# A nanobody against plastid ribosomal protein bS6c

The target is bS6c, a protein of the small ribosomal subunit from Cyanophora. The binder is a 116-residue nanobody, numbered sequentially along its chain rather than by an antibody scheme.

Target sequence: MQVITLQKPSKKITYRTTYILKPSLTEEEITKEIEDYQKLLIDNGAEDIIIENTGKCRLAYLINKQNDGIYFQITYRGANTLVNILQRRMRLSINTLRYQTFKV

Starting nanobody: EVQLVESGGGLVQAGGSLRLSCAASGSISSPARVGWYRQAPGKQRVVVASIGRSGKPRYSNSVKGRFTISRDNAKNTVYLQMNSLKPEDTAVYYCWLLGRNYQFYWGQGTQVTVSS

Predicted starting complex, target first:
């Protein structure tokens, strides 16, 4: 049995980015931000995209004022450049408070 | 538990029209956002359209002007009216919805085939 596989030269690794949106955002703003990150990943060749809302959490004791945030986790598979693209967009977003990416 | 069932797919000649429906069952009402994506054989999935509770739609450039997304919150149903279909629109179309708890739910898909 012969299997013909298109080998892509770039390494594909699964990443997980956790990000926190401002708690003051409206439902429409939140869902647009979520969709925009998903679209960015799709447009740049991401595979196996999974988005999970991990719940609302307080930004605890590291901040003098109480800051709530809405926590999300997006898991995606692709080249390392994809992480840079996503993180750059999150850095520029006025609605995203924090983000952190791990290799899975 | 939420289940999404797409319908309305089929075979159509280029230039024709189809209307896709996606009915949500279970304990979900008035989803925050609903939408469609599609995946052609051997290709990456592509975002097609979405619409929030405000009723303002968003479209990918490849379908803008040809496709219309709508929602009927009373029926928990999402529609995609596809006009001026082209062979490159051939794909499995999946509906998705984003609940007010910000959980995504996905359907099983419906095949759309556009013959030349």
């Amino acid at each position: 049995m012969q299997v013909i596989t298109l080998q892509k030269p770039s390494k594909k690794i699964t990443y997980r980015t956790t990000y926190i949106l401002k708690p003051s955002l409206t439902e429409e703003e939140i869902t647009k931000e979520i969709e925009d990150y998903q679209k960015l990943l799709i447009d740049n060749g991401a595979e196996d995209i999974i988005i999970e809302n991990t719940g609302k959490c307080r930004l605890a004791y590291l901040i003098n004022k109480q800051n709530d945030g809405i926590y999300f986790q997006i898991t995606y598979r692709g080249a390392n450049t994809l992480v840079n693209i996503l993180q750059r967009r999150m850095r520029l977003s006025i609605n995203t408070l924090r983000y952190q990416t791990f290799k899975v | 538990e939420v289940q999404l069932v797409e319908s309305g797919g089929g075979l159509v000649q280029a230039g024709g029209s189809l209307r896709l429906s996606c009915a949500a069952s279970g304990s979900i009402s008035s989803p925050a956002r609903v939408g469609w994506y599609r995946q052609a054989p051997g290709k990456q999935r592509v975002v097609v359209a979405s619409i929030g509770r405000s009723g303002k739609p968003r479209y990918s450039n490849s379908v803008k002007g040809r496709f219309t997304i709508s929602r009927d919150n009373a029926k928990n149903t999402v529609y995609l009216q596809m006009n001026s279909l082209k062979p490159e629109d051939t794909a499995v179309y999946y509906c998705w919805l984003l609940g007010r708890n910000y959980q995504f739910y996905w359907g099983q898909g419906t095949q759309v085939t556009v013959s030349s």

The site comprises a target helix and neighbouring strands. The helix presents acidic Glu27, Glu28 and Glu35 alongside Ile30, Thr31, Ile34 and Gln38, while the strands contribute Ile51, Glu52, Asn53 and Phe72.

All structures and effects on binding described here are computed from predicted complexes, and none is measured. Each mutant is built on and compared with the incumbent, the best design up to that point.

## CDR3 against the helix

Leu98Ile improves predicted binding and becomes the incumbent. Both isomers of this CDR3 residue pack on target Thr31 and Ile34, and the only added contact is elsewhere, between binder Arg33 and target Lys32. The branch nearer the backbone may fit the helix better, but the contacts do not settle why.

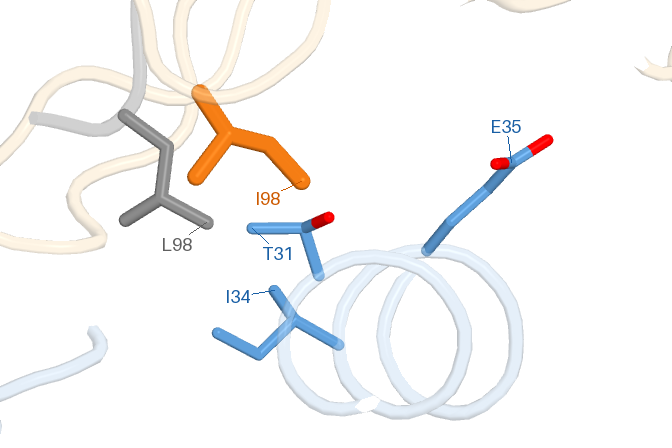
Leu98Ile beside target Thr31, Ile34 and Glu35, with the old side chain gray, the new one orange and target residues blue. Dashes in these pictures mark polar contacts in a single prediction; the text follows the consensus of the predictions, so the two can differ.

Ile98Glu with Tyr102Leu comes out far behind in the prediction, and no reliable complex emerges. In the incumbent, binder Ile98 covers target Thr31 and Ile34, while Tyr102 spans both of these plus Ile30, Asn53 and Phe72. Adding a charge to this largely nonpolar patch and removing the ring could each be costly.

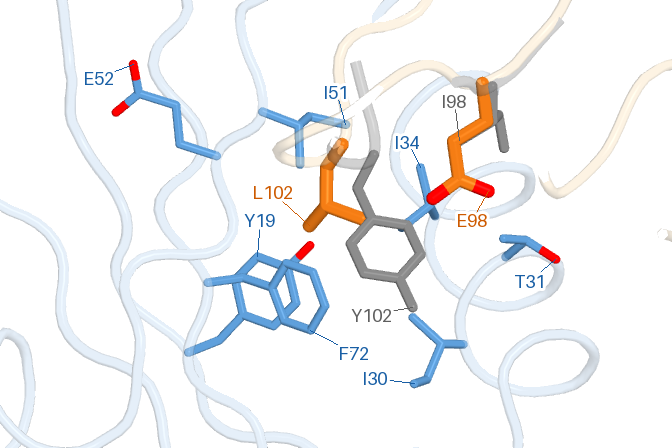
Tyr102Leu and Ile98Glu overlaid on the incumbent's pose, near target Ile30, Thr31, Ile34 and Phe72.

Tyr102Ile alone is predicted to bind much worse. Isoleucine keeps target Ile34 and Phe72 but loses Ile30, Thr31 and Asn53, and new packing of binder Arg53 on target Glu27 does not compensate. Hydrophobicity alone seems insufficient without tyrosine's reach.

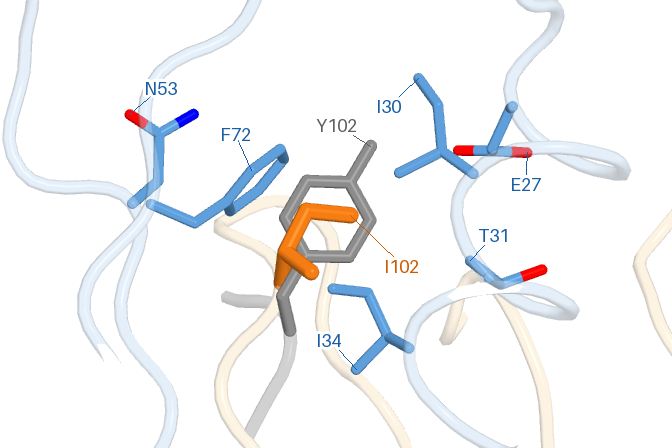
Tyr102Ile among target Ile30, Thr31, Ile34, Asn53 and Phe72.

## The acidic face of the helix

Arg100Ser leaves predicted binding essentially unchanged, so the incumbent stands. Serine gives up this CDR3 residue's salt bridge to target Glu27 and makes no lasting contact. Binder Arg53 now packs on that glutamate, which may help explain why the bridge is dispensable.

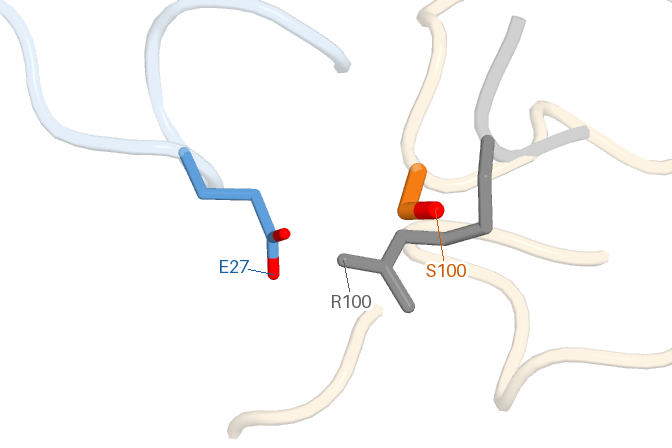
Arg100Ser near target Glu27.

Arg33His, in CDR1, is expected to hurt severely, and its placement on the target is uncertain. The arginine pairs with target Glu28 and Glu35 and packs on Thr31 and Lys32, despite the lysine's like charge. Histidine, shorter and mostly neutral, probably cannot link glutamates two helical turns apart.

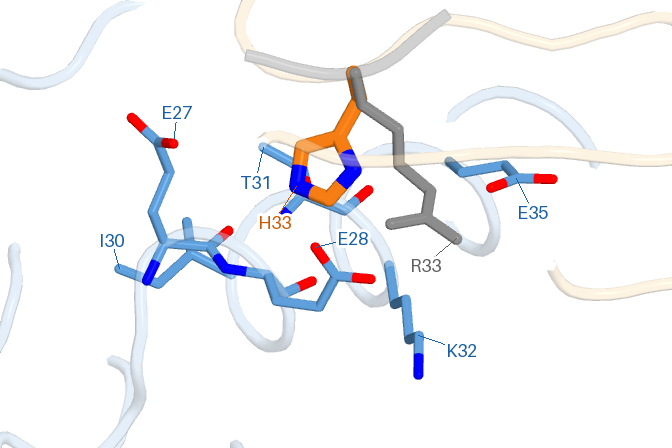
Arg33His overlaid on the incumbent's pose, near target Glu28, Thr31, Lys32 and Glu35.

## The strand edge and adjoining contacts

Gln103Asn with Phe104Leu comes out ahead in the prediction, and both CDR3 mutations are carried forward. Where glutamine only grazes target Ile51, Asn103 packs on Glu52 and hydrogen-bonds to the Asn53 backbone. Binder Leu104 retains target Gln38, trades Ile34 for Ile51, and forms a main-chain hydrogen bond with Ile51. The smaller pair plausibly lets the loop settle against the strand.

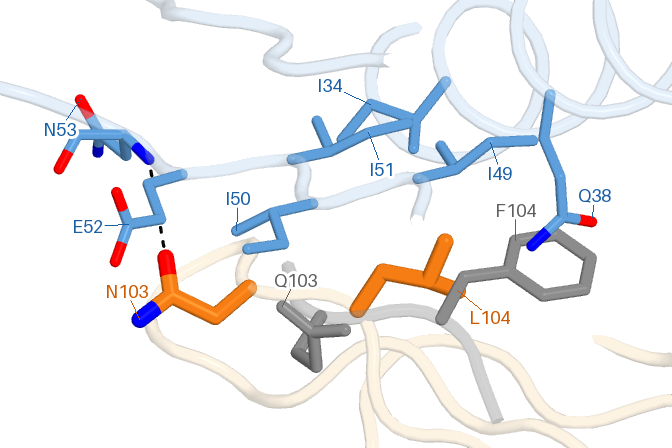
Phe104Leu and Gln103Asn beside target Ile34, Gln38, Ile51, Glu52 and Asn53.

Together, Arg100His, Asn101Thr and Tyr102Asp sharply reduce predicted binding, leaving no dependable pose. In the incumbent, binder Arg100 pairs with target Glu27, Asn101 brushes Asn53, and Tyr102 covers Glu27, Ile30, Thr31, Ile34 and Phe72. Since Arg100 was replaceable earlier, aspartate in the nonpolar patch is the likeliest cause, though it is not isolated.

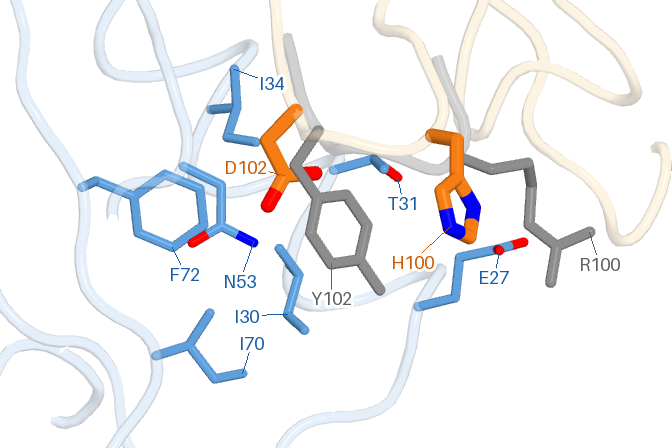
Tyr102Asp and Arg100His overlaid on the incumbent's pose, near target Glu27, Ile30, Ile34 and Phe72.

The combination of Arg33Glu and Tyr102His also falls far behind in the prediction and cannot be placed with confidence. Glutamate puts a negative charge where arginine pairs with target Glu28 and Glu35, and histidine offers a smaller, more polar ring to Ile30, Ile34 and Phe72. Either could be responsible.

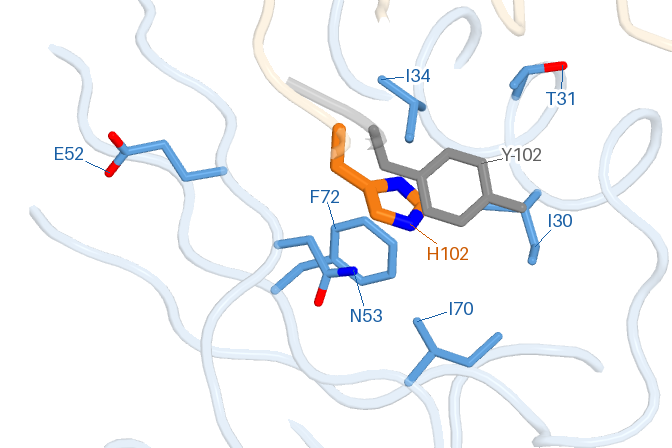
Tyr102His overlaid on the incumbent's pose, near target Ile30, Thr31, Ile34 and Phe72.

Arg53Asn with Asn103Tyr is predicted to bind much worse. In CDR2, the salt bridge to target Glu27 gives way to hydrogen bonds with Glu27 and Glu28, the latter involving backbone. Binder Tyr103 still packs on target Glu52 but loses the bond to the Asn53 backbone, and the main-chain bond from binder Leu104 to target Ile51 disappears. Both lost charge pairing and a loosened strand edge may contribute.

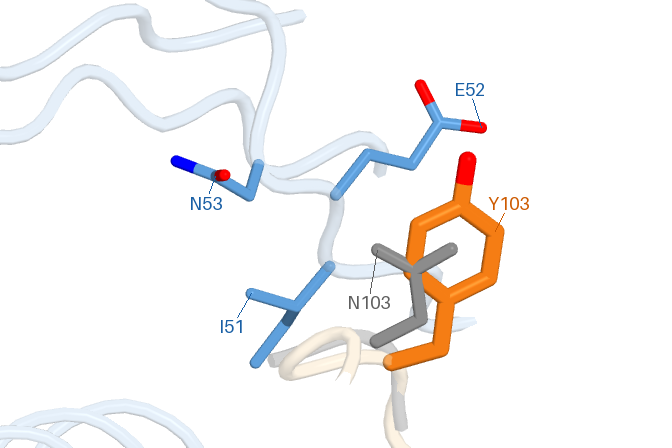
Asn103Tyr beside target Ile51, Glu52 and Asn53.

Reverting with Leu104Phe reduces predicted binding. Phenylalanine keeps target Gln38 and the main-chain bond to Ile51, but no longer packs on Ile51, and binder Tyr102 loses Glu27. This single mutation suggests that leucine's shape contributes to the earlier paired gain.

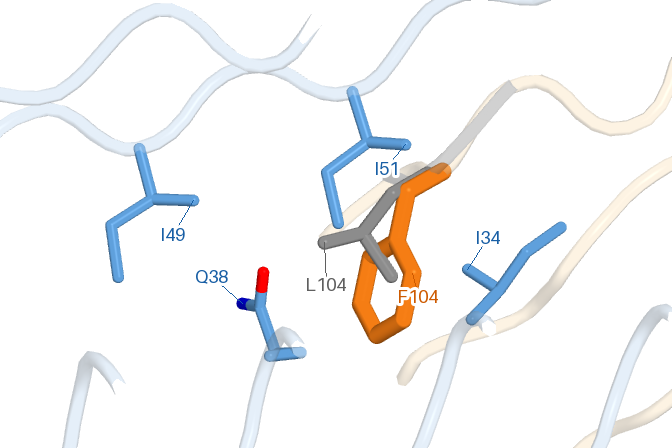
Leu104Phe among target Ile34, Gln38, Ile49 and Ile51.

## The nonpolar patch between helix and strands

Ile98Thr is expected to hurt greatly. Threonine keeps isoleucine's branching but is smaller and polar, and it no longer holds target Thr31 or Ile34. A new hydrogen bond from binder Arg45 to the backbone of target Ala46 does not offset this, suggesting that position 98 needs nonpolar bulk.

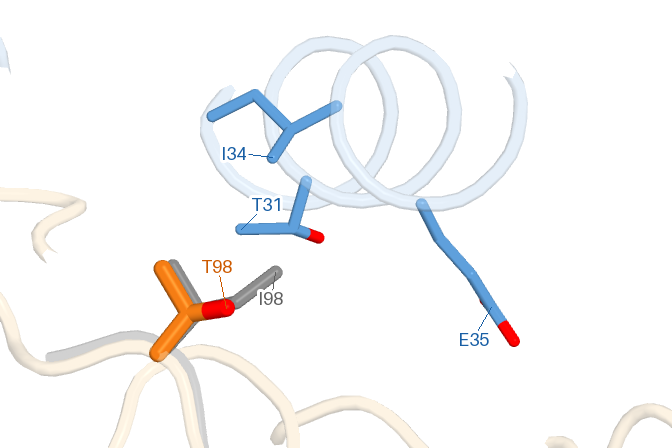
Ile98Thr beside target Thr31, Ile34 and Glu35.

With Tyr102Glu, predicted binding drops steeply and no trustworthy pose remains. A carboxylate replaces the ring that covers target Ile30, Thr31, Ile34 and Phe72. It would probably be costly to bury there, and nearby target Glu27 could repel it.

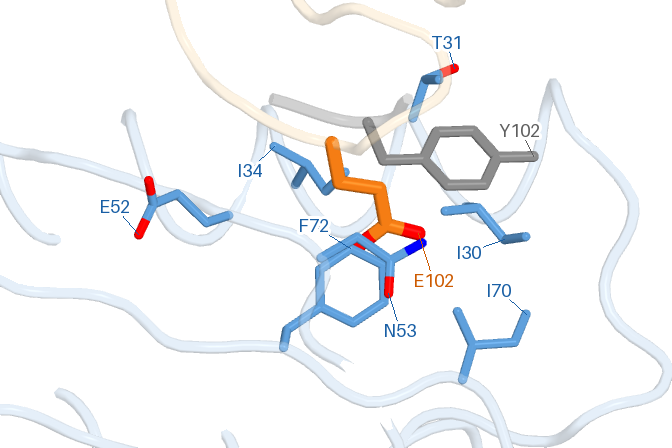
Tyr102Glu overlaid on the incumbent's pose, near target Ile30, Thr31, Ile34 and Phe72.

Ala32Arg, Tyr102Phe and Leu104Phe together come out far behind in the prediction. Binder Arg32 adds a salt bridge to target Glu27, Phe102 keeps the tyrosine's contacts except Thr31, and Phe104 matches leucine's. Elsewhere, binder Arg33, Ser54 and Arg58 lose target Lys32, Glu28 and Asp36, respectively. Leu104Phe is already unfavorable alone, so the value of the tyrosine hydroxyl remains unresolved.

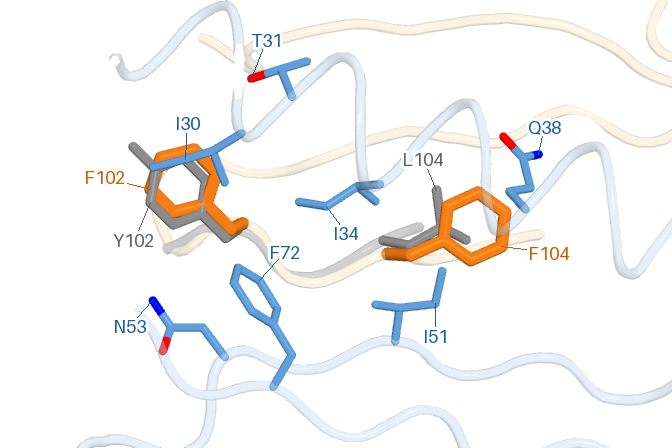
Tyr102Phe and Leu104Phe among target Ile30, Ile34, Gln38, Ile51 and Phe72.

Ile98Phe with Leu104Tyr strongly reduces predicted binding. Binder Phe98 leaves target Thr31 and lies across Ile34, Glu35, Gln38 and Ile51, while Tyr104 adds Ile49 and a hydrogen bond to Gln38. However, the nanobody shifts: its Ala32 loses target Glu27, and its Arg33 loses Lys32 and the Glu28 salt bridge. The larger rings appear to gain local contacts at the expense of CDR1.

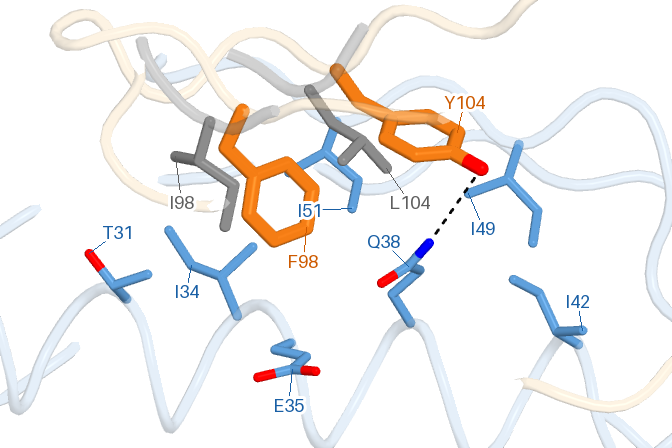
Leu104Tyr and Ile98Phe among target Ile34, Glu35, Gln38, Ile49 and Ile51.

## CDR1 and CDR2 along the helix

Ser50Arg, Ser54Gly and Asn101Asp jointly improve predicted binding, and all enter the incumbent. In CDR2, Arg50 replaces a hydrogen bond to target Glu35 with a salt bridge and packing, as binder Arg58 releases that glutamate. Binder Gly54 gives up the bond to target Glu28, and Asp101, like asparagine, only skims Asn53.

Binder Trp96 gains target Gln38 and binder Ile98 gains Glu35, while binder Ala32 moves from Glu27 to Thr31 and Arg33 leaves Lys32. The new charge pair is an attractive explanation, but no mutant isolates it.

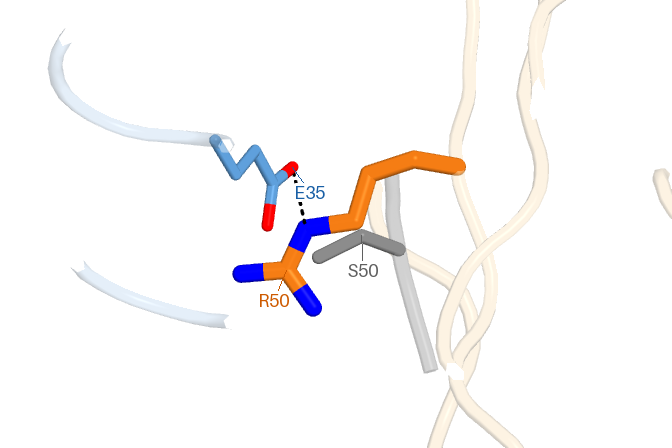
Ser50Arg beside target Glu35.

Ala32Leu is expected to help and is retained. Alanine at this CDR1 position touches target Thr31, whereas leucine reaches Glu27, presumably resting on the nonpolar stem of the glutamate.

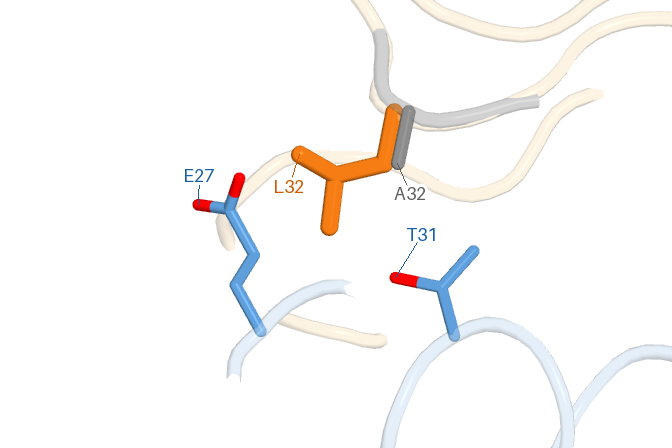
Ala32Leu beside target Glu27 and Thr31.

Leu32Tyr, Asp101Glu and Leu104Phe in combination are predicted to bind much worse. Binder Tyr32 touches both target Glu27 and Thr31, Glu101 remains marginal at Asn53, and Phe104 keeps leucine's contacts. Binder Tyr102 loses target Glu27, as it does with Leu104Phe alone, but the contacts do not account for so large a decline.

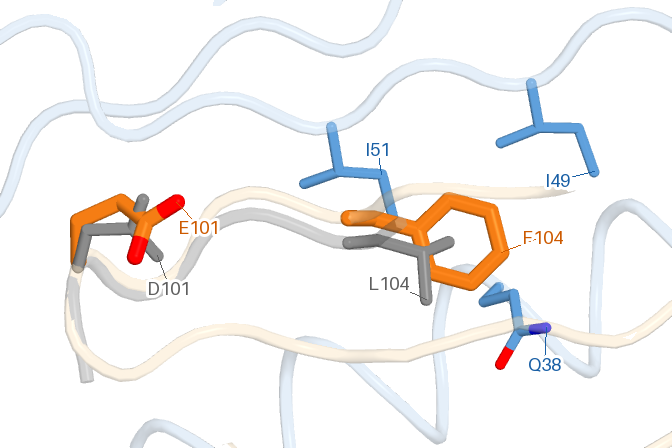
Leu104Phe and Asp101Glu, with target Gln38, Ile49 and Ile51.

## The assembled interface

The best design carries Ala32Leu, Ser50Arg, Ser54Gly, Leu98Ile, Asn101Asp, Gln103Asn and Phe104Leu. It is predicted to bind far better than the starting nanobody, with a confidently modelled interface.

Final nanobody: EVQLVESGGGLVQAGGSLRLSCAASGSISSPLRVGWYRQAPGKQRVVVARIGRGGKPRYSNSVKGRFTISRDNAKNTVYLQMNSLKPEDTAVYYCWLIGRDYNLYWGQGTQVTVSS

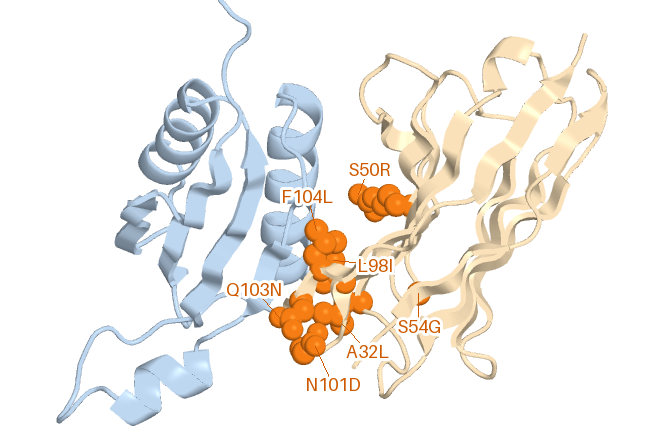
The final complex, with the target pale blue, the binder pale orange and side chains that differ from the start as orange spheres.

## What the target asks of a binder

The predictions favor positive charge facing the helix glutamates: binder Arg33 spanning target Glu28 and Glu35, Arg50 at Glu35, and Arg53 at Glu27. Of these, only Arg33 is tested alone, and the Arg100 salt bridge appears optional. Leucine at binder position 32 adds packing on target Glu27.

For the patch around target Ile34, they favor binder Ile98 and the broad ring of Tyr102, which also reaches Ile30 and Phe72. At the strand edge they favor compact Asn103 and Leu104, hydrogen-bonded to the backbone of target Asn53 and Ile51. Binder Trp96 and framework Tyr37 and Trp106, all left unmutated, extend the interface along the helix toward target Gln38 and Ile42.

The predictions argue against removing Arg33, shrinking position 98 to a polar residue, placing aliphatic or acidic residues at 102, and restoring an aromatic ring at 104. Extra contacts from larger side chains are no guarantee of better predicted binding, particularly when existing contacts with the helix are lost.